# Designing a nanobody against chorismate mutase

Chorismate mutase converts chorismate to prephenate on the pathway to phenylalanine and tyrosine. The site considered here combines helical surface with neighboring loops. All structures and outcomes below come from computer modelling and, however plausible, remain untested by experiment.

Target sequence: MIAIRGAITVNVDSKEAILEGTELMLRTIIEENNLNDDEIISIVFSATKDLTQIYPAVAARNLGITCASLLCVQEMYVAESLAKCLRILMHVEKNLLQKDIKHVYLRDAKILRPDLTKKG

Starting nanobody: DVQLVESGGGLVNPGGSLRLSCAASGRTFSERAYGWFRQAPGKEREFVVAILPSGITYDAVSLEGRFTISRDNAKNTVYLQINSLRPEDTAVYYCASTEETRLIRLRNEEVYAYWGQGTLVTVSS

Predicted structure:
């Protein structure tokens, strides 16, 4: 079993923006890791408290993700942290090594990637 | 049975646009999903974009939104609009048909039962 992280920001607290951003993040993870629907075991979505208009998990249903267990949570508030941020933690059953998986950081969430590259 | 015939391929300049057509025969056009795939020389065939009967679409993220699929139920035809063409878009483009109803599965060529013969798109350098 392997775990994949994703993060993206949206410009506005709207259903359309939340769905569009979540779908882009999900599609990017699936494409970069060559995942099939039945390989996705679970997806935990988080949203910062300034995103209120729809559950991000609706995007997974719109894509036809039917095998995975889905959960939406509110991201823990931290002062001065990145606003309007959607994240996922995806657990996958695929013959891949954890070191070979591709995490996805899009738009303003790219600032979170320095932690993945600082140690070389 | 579904028969698919692609057309509209040809030589284009980088940065240009092209529209491919896929004429579908058979009685169930409006009930089926359609996809476009492409195969560059020496490469494996890859997913480009697909459309459900509902009109909802799913495109490969790596193609950066340059590929748009549409359907015309009155003409039993599927279209692929290709914009901002690049030399790496040179490939044979295939239209394919499936009864699959889930967007995420449309990227998987194994769900497609019927395939066209392909049309060649060449982007000059």
């Amino acid at each position: 079993m392997i775990a994949i992280r994703g993060a993206i920001t949206v410009n506005v607290d709207s259903k359309e923006a939340i769905l569009e951003g979540t779908e882009l993040m999900l599609r990017t993870i699936i494409e970069e890791n060559n995942l099939n629907d039945d390989e996705i075991i679970s997806i935990v979505f988080s949203a910062t408290k300034d995103l209120t208009q729809i559950y991000p998990a609706v995007a997974a249903r719109n894509l036809g993700i039917t095998c995975a267990s889905l959960l939406c949570v509110q991201e823990m508030y931290v002062a001065e942290s990145l606003a309007k941020c959607l994240r996922i933690l995806m657990h996958v059953e695929k013959n891949l090594l954890q070191k070979d998986i591709k995490h996805v950081y899009l738009r303003d969430a790219k600032i979170l990637r320095p932690d993945l590259t600082k140690k070389g | 049975d579904v028969q698919l015939v692609e057309s509209g391929g040809g030589l284009v300049n980088p940065g240009g646009s092209l529209r491919l057509s896929c004429a579908a025969s058979g009685r169930t056009f409006s009930e089926r999903a359609y996809g476009w795939f492409r195969q560059a020389p020496g490469k494996e065939r890859e997913f480009v974009v697909a459309i459900l009967p509902s009109g909802i679409t799913y495109d490969a993220v790596s193609l950066e939104g340059r590929f748009t699929i549409s359907r015309d139920n009155a003409k039993n035809t599927v279209y692929l609009q290709i914009n901002s063409l690049r030399p790496e878009d040179t490939a044979v483009y295939y239209c394919a048909s499936t009864e699959e109803t889930r967007l995420i599965r449309l990227r998987n060529e194994e769900v497609y039962a019927y395939w066209g013969q392909g049309t060649l798109v060449t982007v000059s350098s």

Numbering runs sequentially along each chain, without an antibody numbering scheme. The nanobody's CDR2 and adjacent framework meet the target helix bearing Leu24, Arg27 and Glu31, with binder Asp59 forming a salt bridge to Arg27. CDR3 reaches target Ile30, Asn34 to Asp37, and Leu63 to Thr66.

Each round mutates the nanobody and compares it with the reference, the best design so far.

## CDR3 at the target's helix ends and loops

Round 1 tests L103I/R107K in CDR3. Leu103 rests against target Leu63, while Arg107 touches Ile30 and hydrogen-bonds to Asn34 and the Leu35 backbone. The variant ranks lower. Ile103 still meets Leu63, and Lys107 keeps Ile30 and Leu35 but loses Asn34. Lysine's smaller charged group may bridge these partners less well, though either mutation could be responsible.

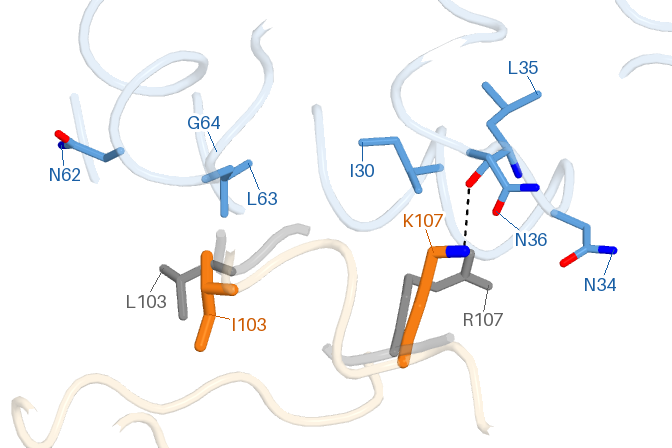
L103I/R107K near target Ile30, Asn34, Leu35 and Leu63, with old side chains in gray, new ones in orange and target residues in blue. The close-ups each come from a single predicted structure, whose polar contacts are dashed; the text counts only contacts that most of the models share.

Round 2 changes the same Leu63-facing leucine alone, with L103T. The design ranks far lower, and the model cannot place it reliably on the target. Threonine is shorter, more polar and branched near the backbone, so it probably covers the hydrophobic Leu63 poorly.

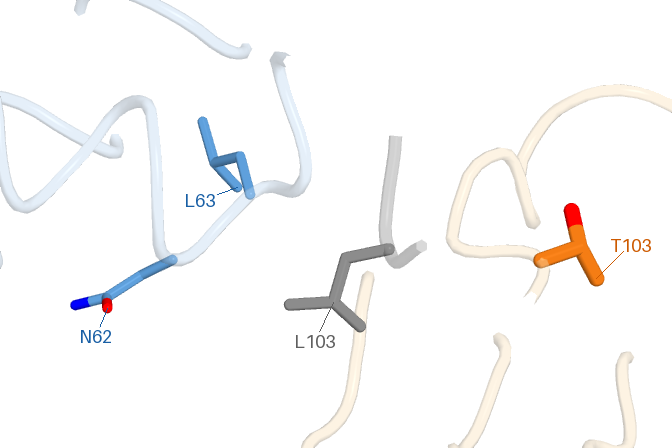
L103T laid onto the earlier design's pose, beside target Asn62 and Leu63.

Round 3 introduces E99R/N108R, also in CDR3. Glu99 has no stable target contact, and Asn108 only grazes target Asn36. This pair ranks higher and becomes the reference. Arg99 makes no lasting contact either, but Arg108 lies against Asn36 and hydrogen-bonds to Asn34, Asn36 and the backbone of Asn34 and Leu35. Although binder Ile104 loses touch with Gly64 and Ile65, arginine's reach into the polar loop is a plausible benefit. A contribution from E99R cannot be excluded.

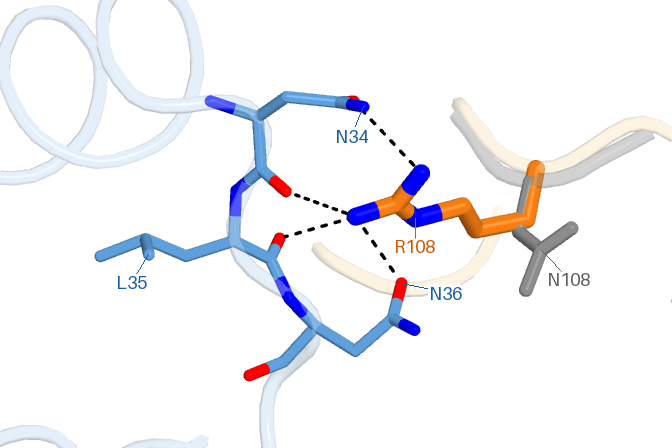
N108R beside target Asn34, Leu35 and Asn36.

## CDR2 and the Arg27 helix

Round 4 makes Y58W, at a CDR2 tyrosine lying against target Arg27 and Leu63. Tryptophan ranks higher and is carried forward. It keeps those partners, reaches Ile30 and hydrogen-bonds to Glu31, while binder Arg102 slips off Gly64. The larger indole ring likely covers more nonpolar surface while offering an NH to the acidic glutamate.

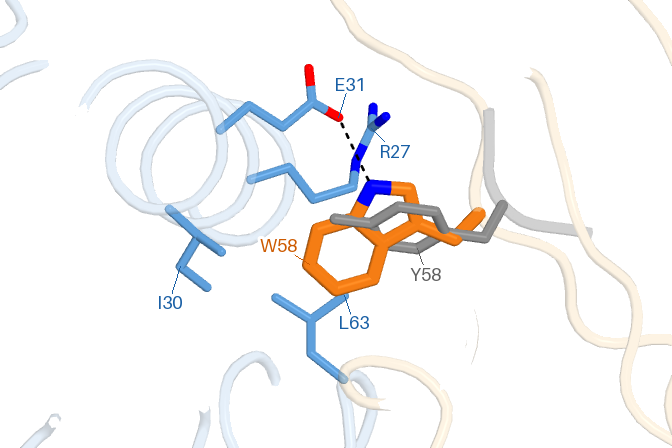
Y58W among target Arg27, Ile30, Glu31 and Leu63.

In round 5, I56S replaces a CDR2 isoleucine that has no regular partner on the target. The result ranks higher, so Ser56 joins the reference. Serine has no regular partner either, though binder Arg102 regains Gly64. The contacts do not clearly explain the gain, which may be indirect.

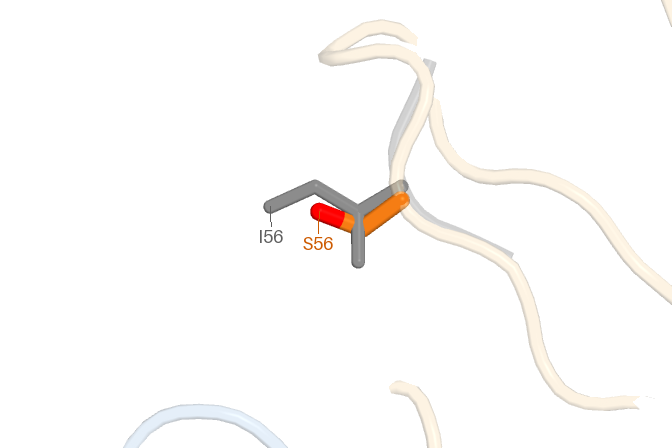
I56S, with no target residue close enough to draw.

## CDR3 and its surroundings

Round 6 tries R102K. In CDR3, Arg102 forms a salt bridge with target Asp37, touches Gly64 and hydrogen-bonds to Thr66. The ranking is about the same, and arginine stays. Lysine preserves the salt bridge and hydrogen bond, leaning on Thr66 instead of Gly64. Either long, positive side chain seems to serve.

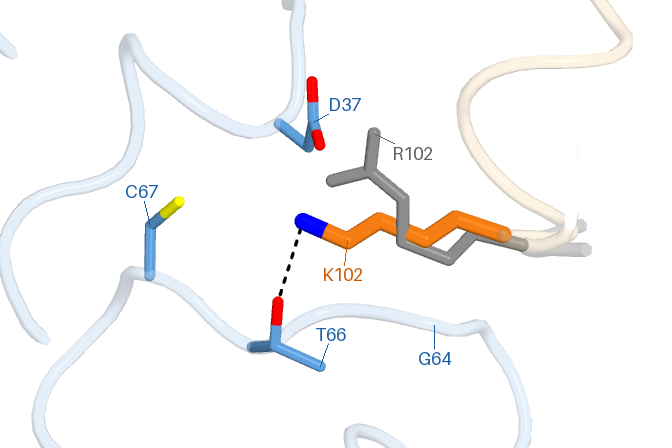
R102K near target Asp37, Gly64, Thr66 and Cys67.

Round 7 tests A113D, at a CDR3 alanine without a persistent target contact. The design holds level, and the mutation is not kept. Aspartate also fails to engage the target, which probably explains why its charge matters little.

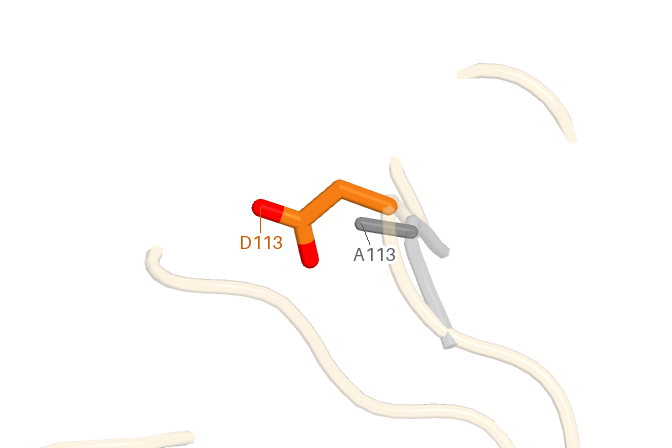
A113D, with no target residue within drawing range.

Round 8 combines L103G/R108G, removing the side chains that meet target Leu63 and the Asn34/Asn36 pair, respectively. It ranks far lower, with no dependable binding geometry. Lost contacts and a more flexible CDR3 are both plausible causes, and the two mutations cannot be separated.

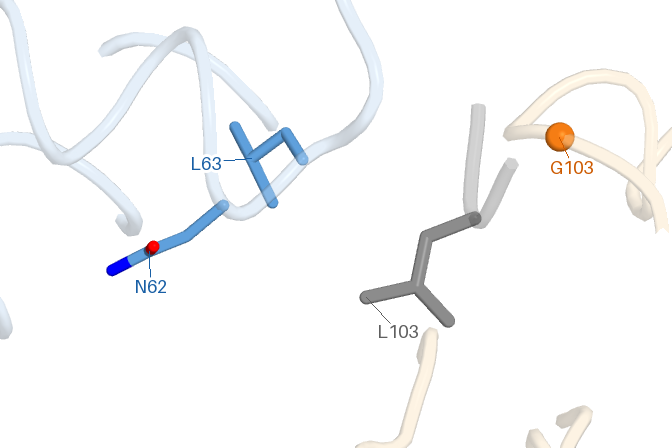
L103G laid onto the earlier design's pose, near target Asn62 and Leu63.

Round 9 brings R102H/L103M/R108S. The original residues engage target Asp37, Gly64 and Thr66 (Arg102), Leu63 (Leu103), and Asn34 and Asn36 (Arg108). This variant also ranks far lower, and its placement is uncertain. Histidine and serine give up reach and most or all positive charge, while methionine alters the hydrophobic shape. Any of these could contribute.

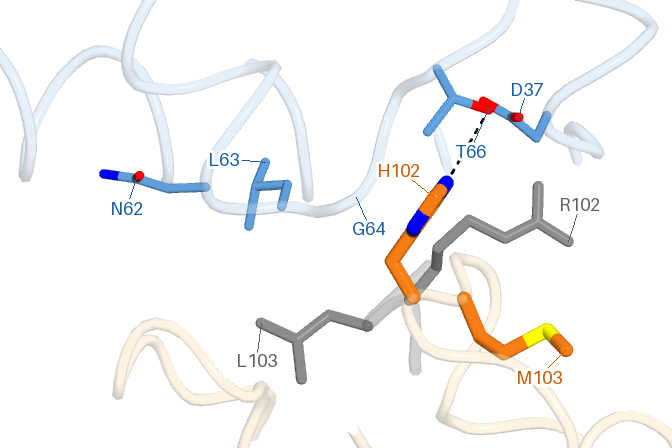
R102H/L103M near target Asp37, Asn62, Leu63, Gly64 and Thr66.

Round 10 applies R102Y alone to the arginine spanning target Asp37, Gly64 and Thr66. Tyrosine ranks far lower and yields no trustworthy complex. A rigid, neutral ring cannot form the salt bridge and may fit this space poorly. Together with lysine's result, this suggests a preference for a flexible cation.

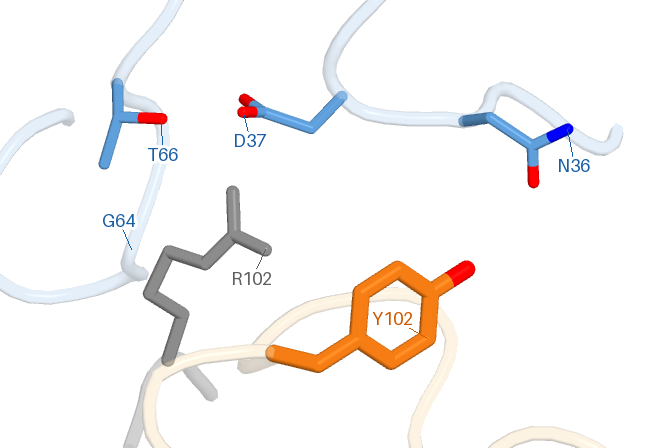
R102Y near target Asn36, Asp37, Gly64 and Thr66.

Round 11 introduces A33S/T98S/V111S, the first in CDR1 and the others in CDR3. None of these residues consistently touches the target. The trio ranks higher and becomes the reference. The serines make no stable target contacts either, but binder Leu103 gains a backbone-to-backbone hydrogen bond with Leu63. Meanwhile, Arg102 loses its hydrogen bond to Thr66, and Arg108 its bond to Asn34. CDR3 may be settling differently, but no single serine can be credited.

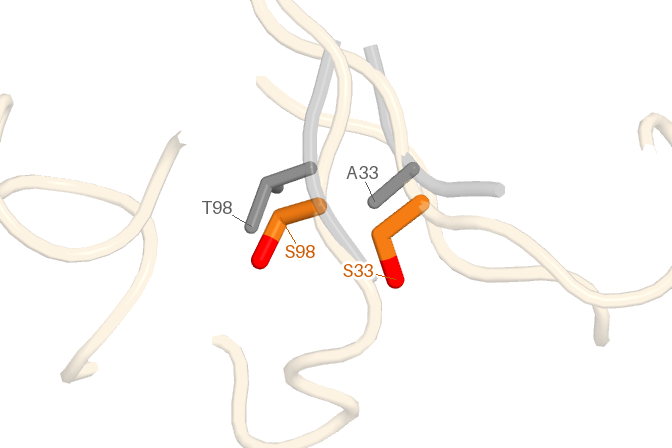
A33S/T98S, with no target residue near enough to show.

## Both sides of the interface

Round 12 restores starting residues with S33A/W58Y/R108N. Ser33 has no steady partner, Trp58 contacts target Arg27, Ile30, Glu31 and Leu63, and Arg108 rests on Asn36. The combination ranks far lower. Tyr58 retains a hydrogen bond to Glu31 but misses Ile30, Asn108 scarcely reaches Asn36, and binder Arg107 loses contact with Glu31. Reduced coverage is a likely cause, consistent with round 4, though the mutations are not isolated here.

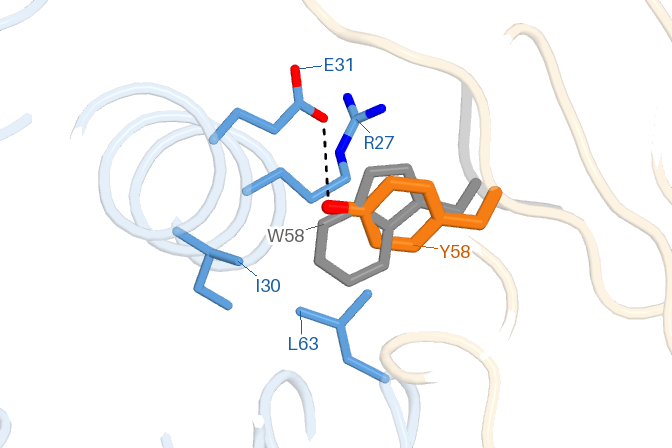
W58Y beside target Arg27, Ile30, Glu31 and Leu63.

Round 13 tests R108K, where arginine lies against target Asn36. The ranking barely moves, and the reference stands. Lysine hydrogen-bonds to Asn34 and Asn36, suggesting that it too has the length and donor chemistry for this loop.

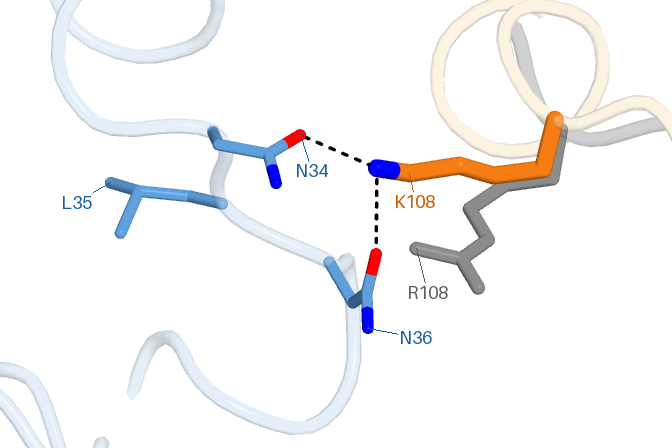
R108K next to target Asn34, Leu35 and Asn36.

Round 14 revisits R102K, now that Arg102 only leans on target Gly64 and Thr66. The two designs again rank about equally, so arginine remains. Lysine keeps these contacts and adds a hydrogen bond to Thr66. However, binder Leu103 loses its backbone bond to Leu63, Ile104 its contact with Ile65, and Arg105 its packing against Asp37. Gains and losses may cancel.

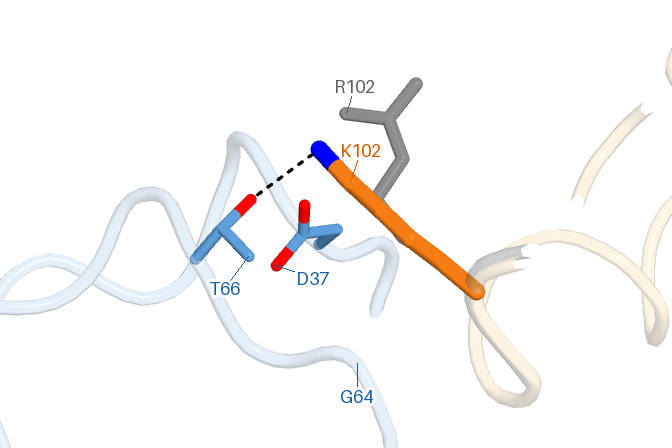
R102K beside target Asp37, Gly64 and Thr66.

Round 15 makes W58E/I104T/R107Y. Trp58, Ile104 and Arg107 all touch target Ile30. Trp58 also meets Arg27, Glu31 and Leu63, while Arg107 touches Glu31 and bonds to the Leu35 backbone. Ile104 contacts Asp37, Gly64 and Ile65 and shares a backbone hydrogen bond with Leu63. The variant ranks far lower, with no convincing docked arrangement. Together, the mutations probably disrupt the cover over Ile30, and Glu58 may be repelled by Glu31.

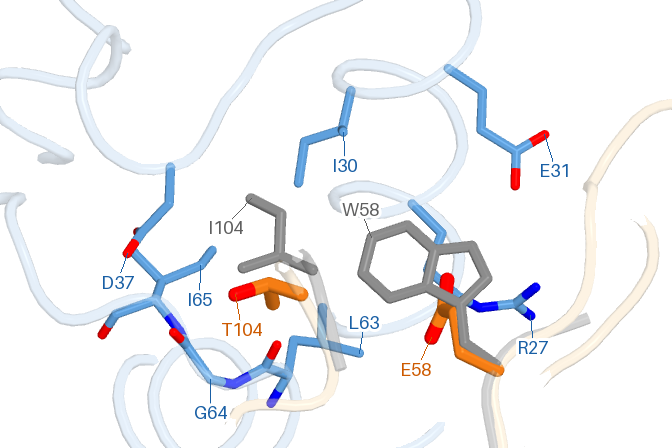
W58E/I104T laid onto the earlier design's pose, near target Arg27, Ile30, Glu31, Asp37, Leu63, Gly64 and Ile65.

Round 16 tries L103F, at the leucine that meets target Leu63 through both packing and a backbone hydrogen bond. Phenylalanine ranks lower and is dropped. It preserves both interactions, but binder Trp58 loses Ile30 and its hydrogen bond to Glu31. The bulkier ring may disturb how CDR2 sits on the helix.

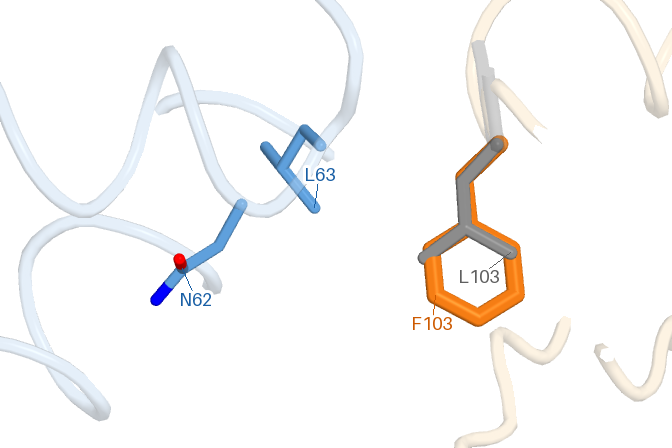
L103F beside target Asn62 and Leu63.

## The whole interface

The best design is the round 11 reference, carrying A33S/I56S/Y58W/T98S/E99R/N108R/V111S. It ranks far higher than the start, and its interface is predicted with confidence.

Final nanobody: DVQLVESGGGLVNPGGSLRLSCAASGRTFSERSYGWFRQAPGKEREFVVAILPSGSTWDAVSLEGRFTISRDNAKNTVYLQINSLRPEDTAVYYCASSRETRLIRLRREESYAYWGQGTLVTVSS

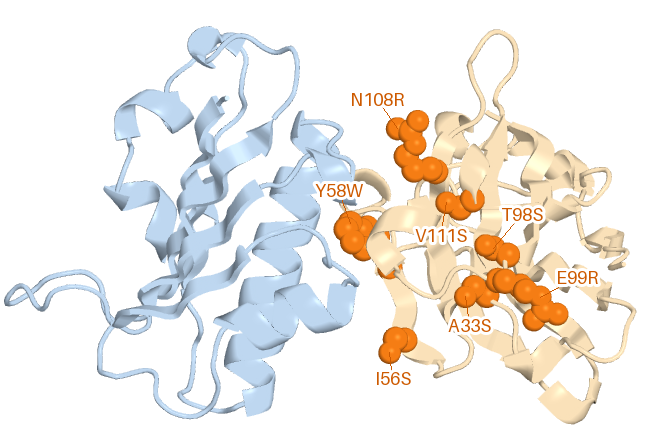
The final complex, with the target in pale blue, the binder in pale orange and side chains that differ from the start as orange spheres.

The predictions favor nonpolar cover over target Ile30 and Leu63, supplied by binder Trp58, Leu103 and Ile104. Tryptophan does better than tyrosine at 58, and leucine better than threonine or phenylalanine at 103. The backbones of 103 and 104 also hydrogen-bond to Leu63. Asp59 and Val61 hold the Arg27 helix, although neither is varied here.

Around this patch, the model favors long, positive side chains. Arginine or lysine serves at 102, near target Thr66, and at 108, near Asn36. Arg105 pairs with target Asp37, and Arg107 bonds to the Leu35 backbone. Serine is favored at 56, and as a group at 33, 98 and 111, without steady target contact.

The predictions argue against a short polar or bulky aromatic residue at 103, tyrosine at 102, and combinations that strip the cover from Ile30 or Leu63.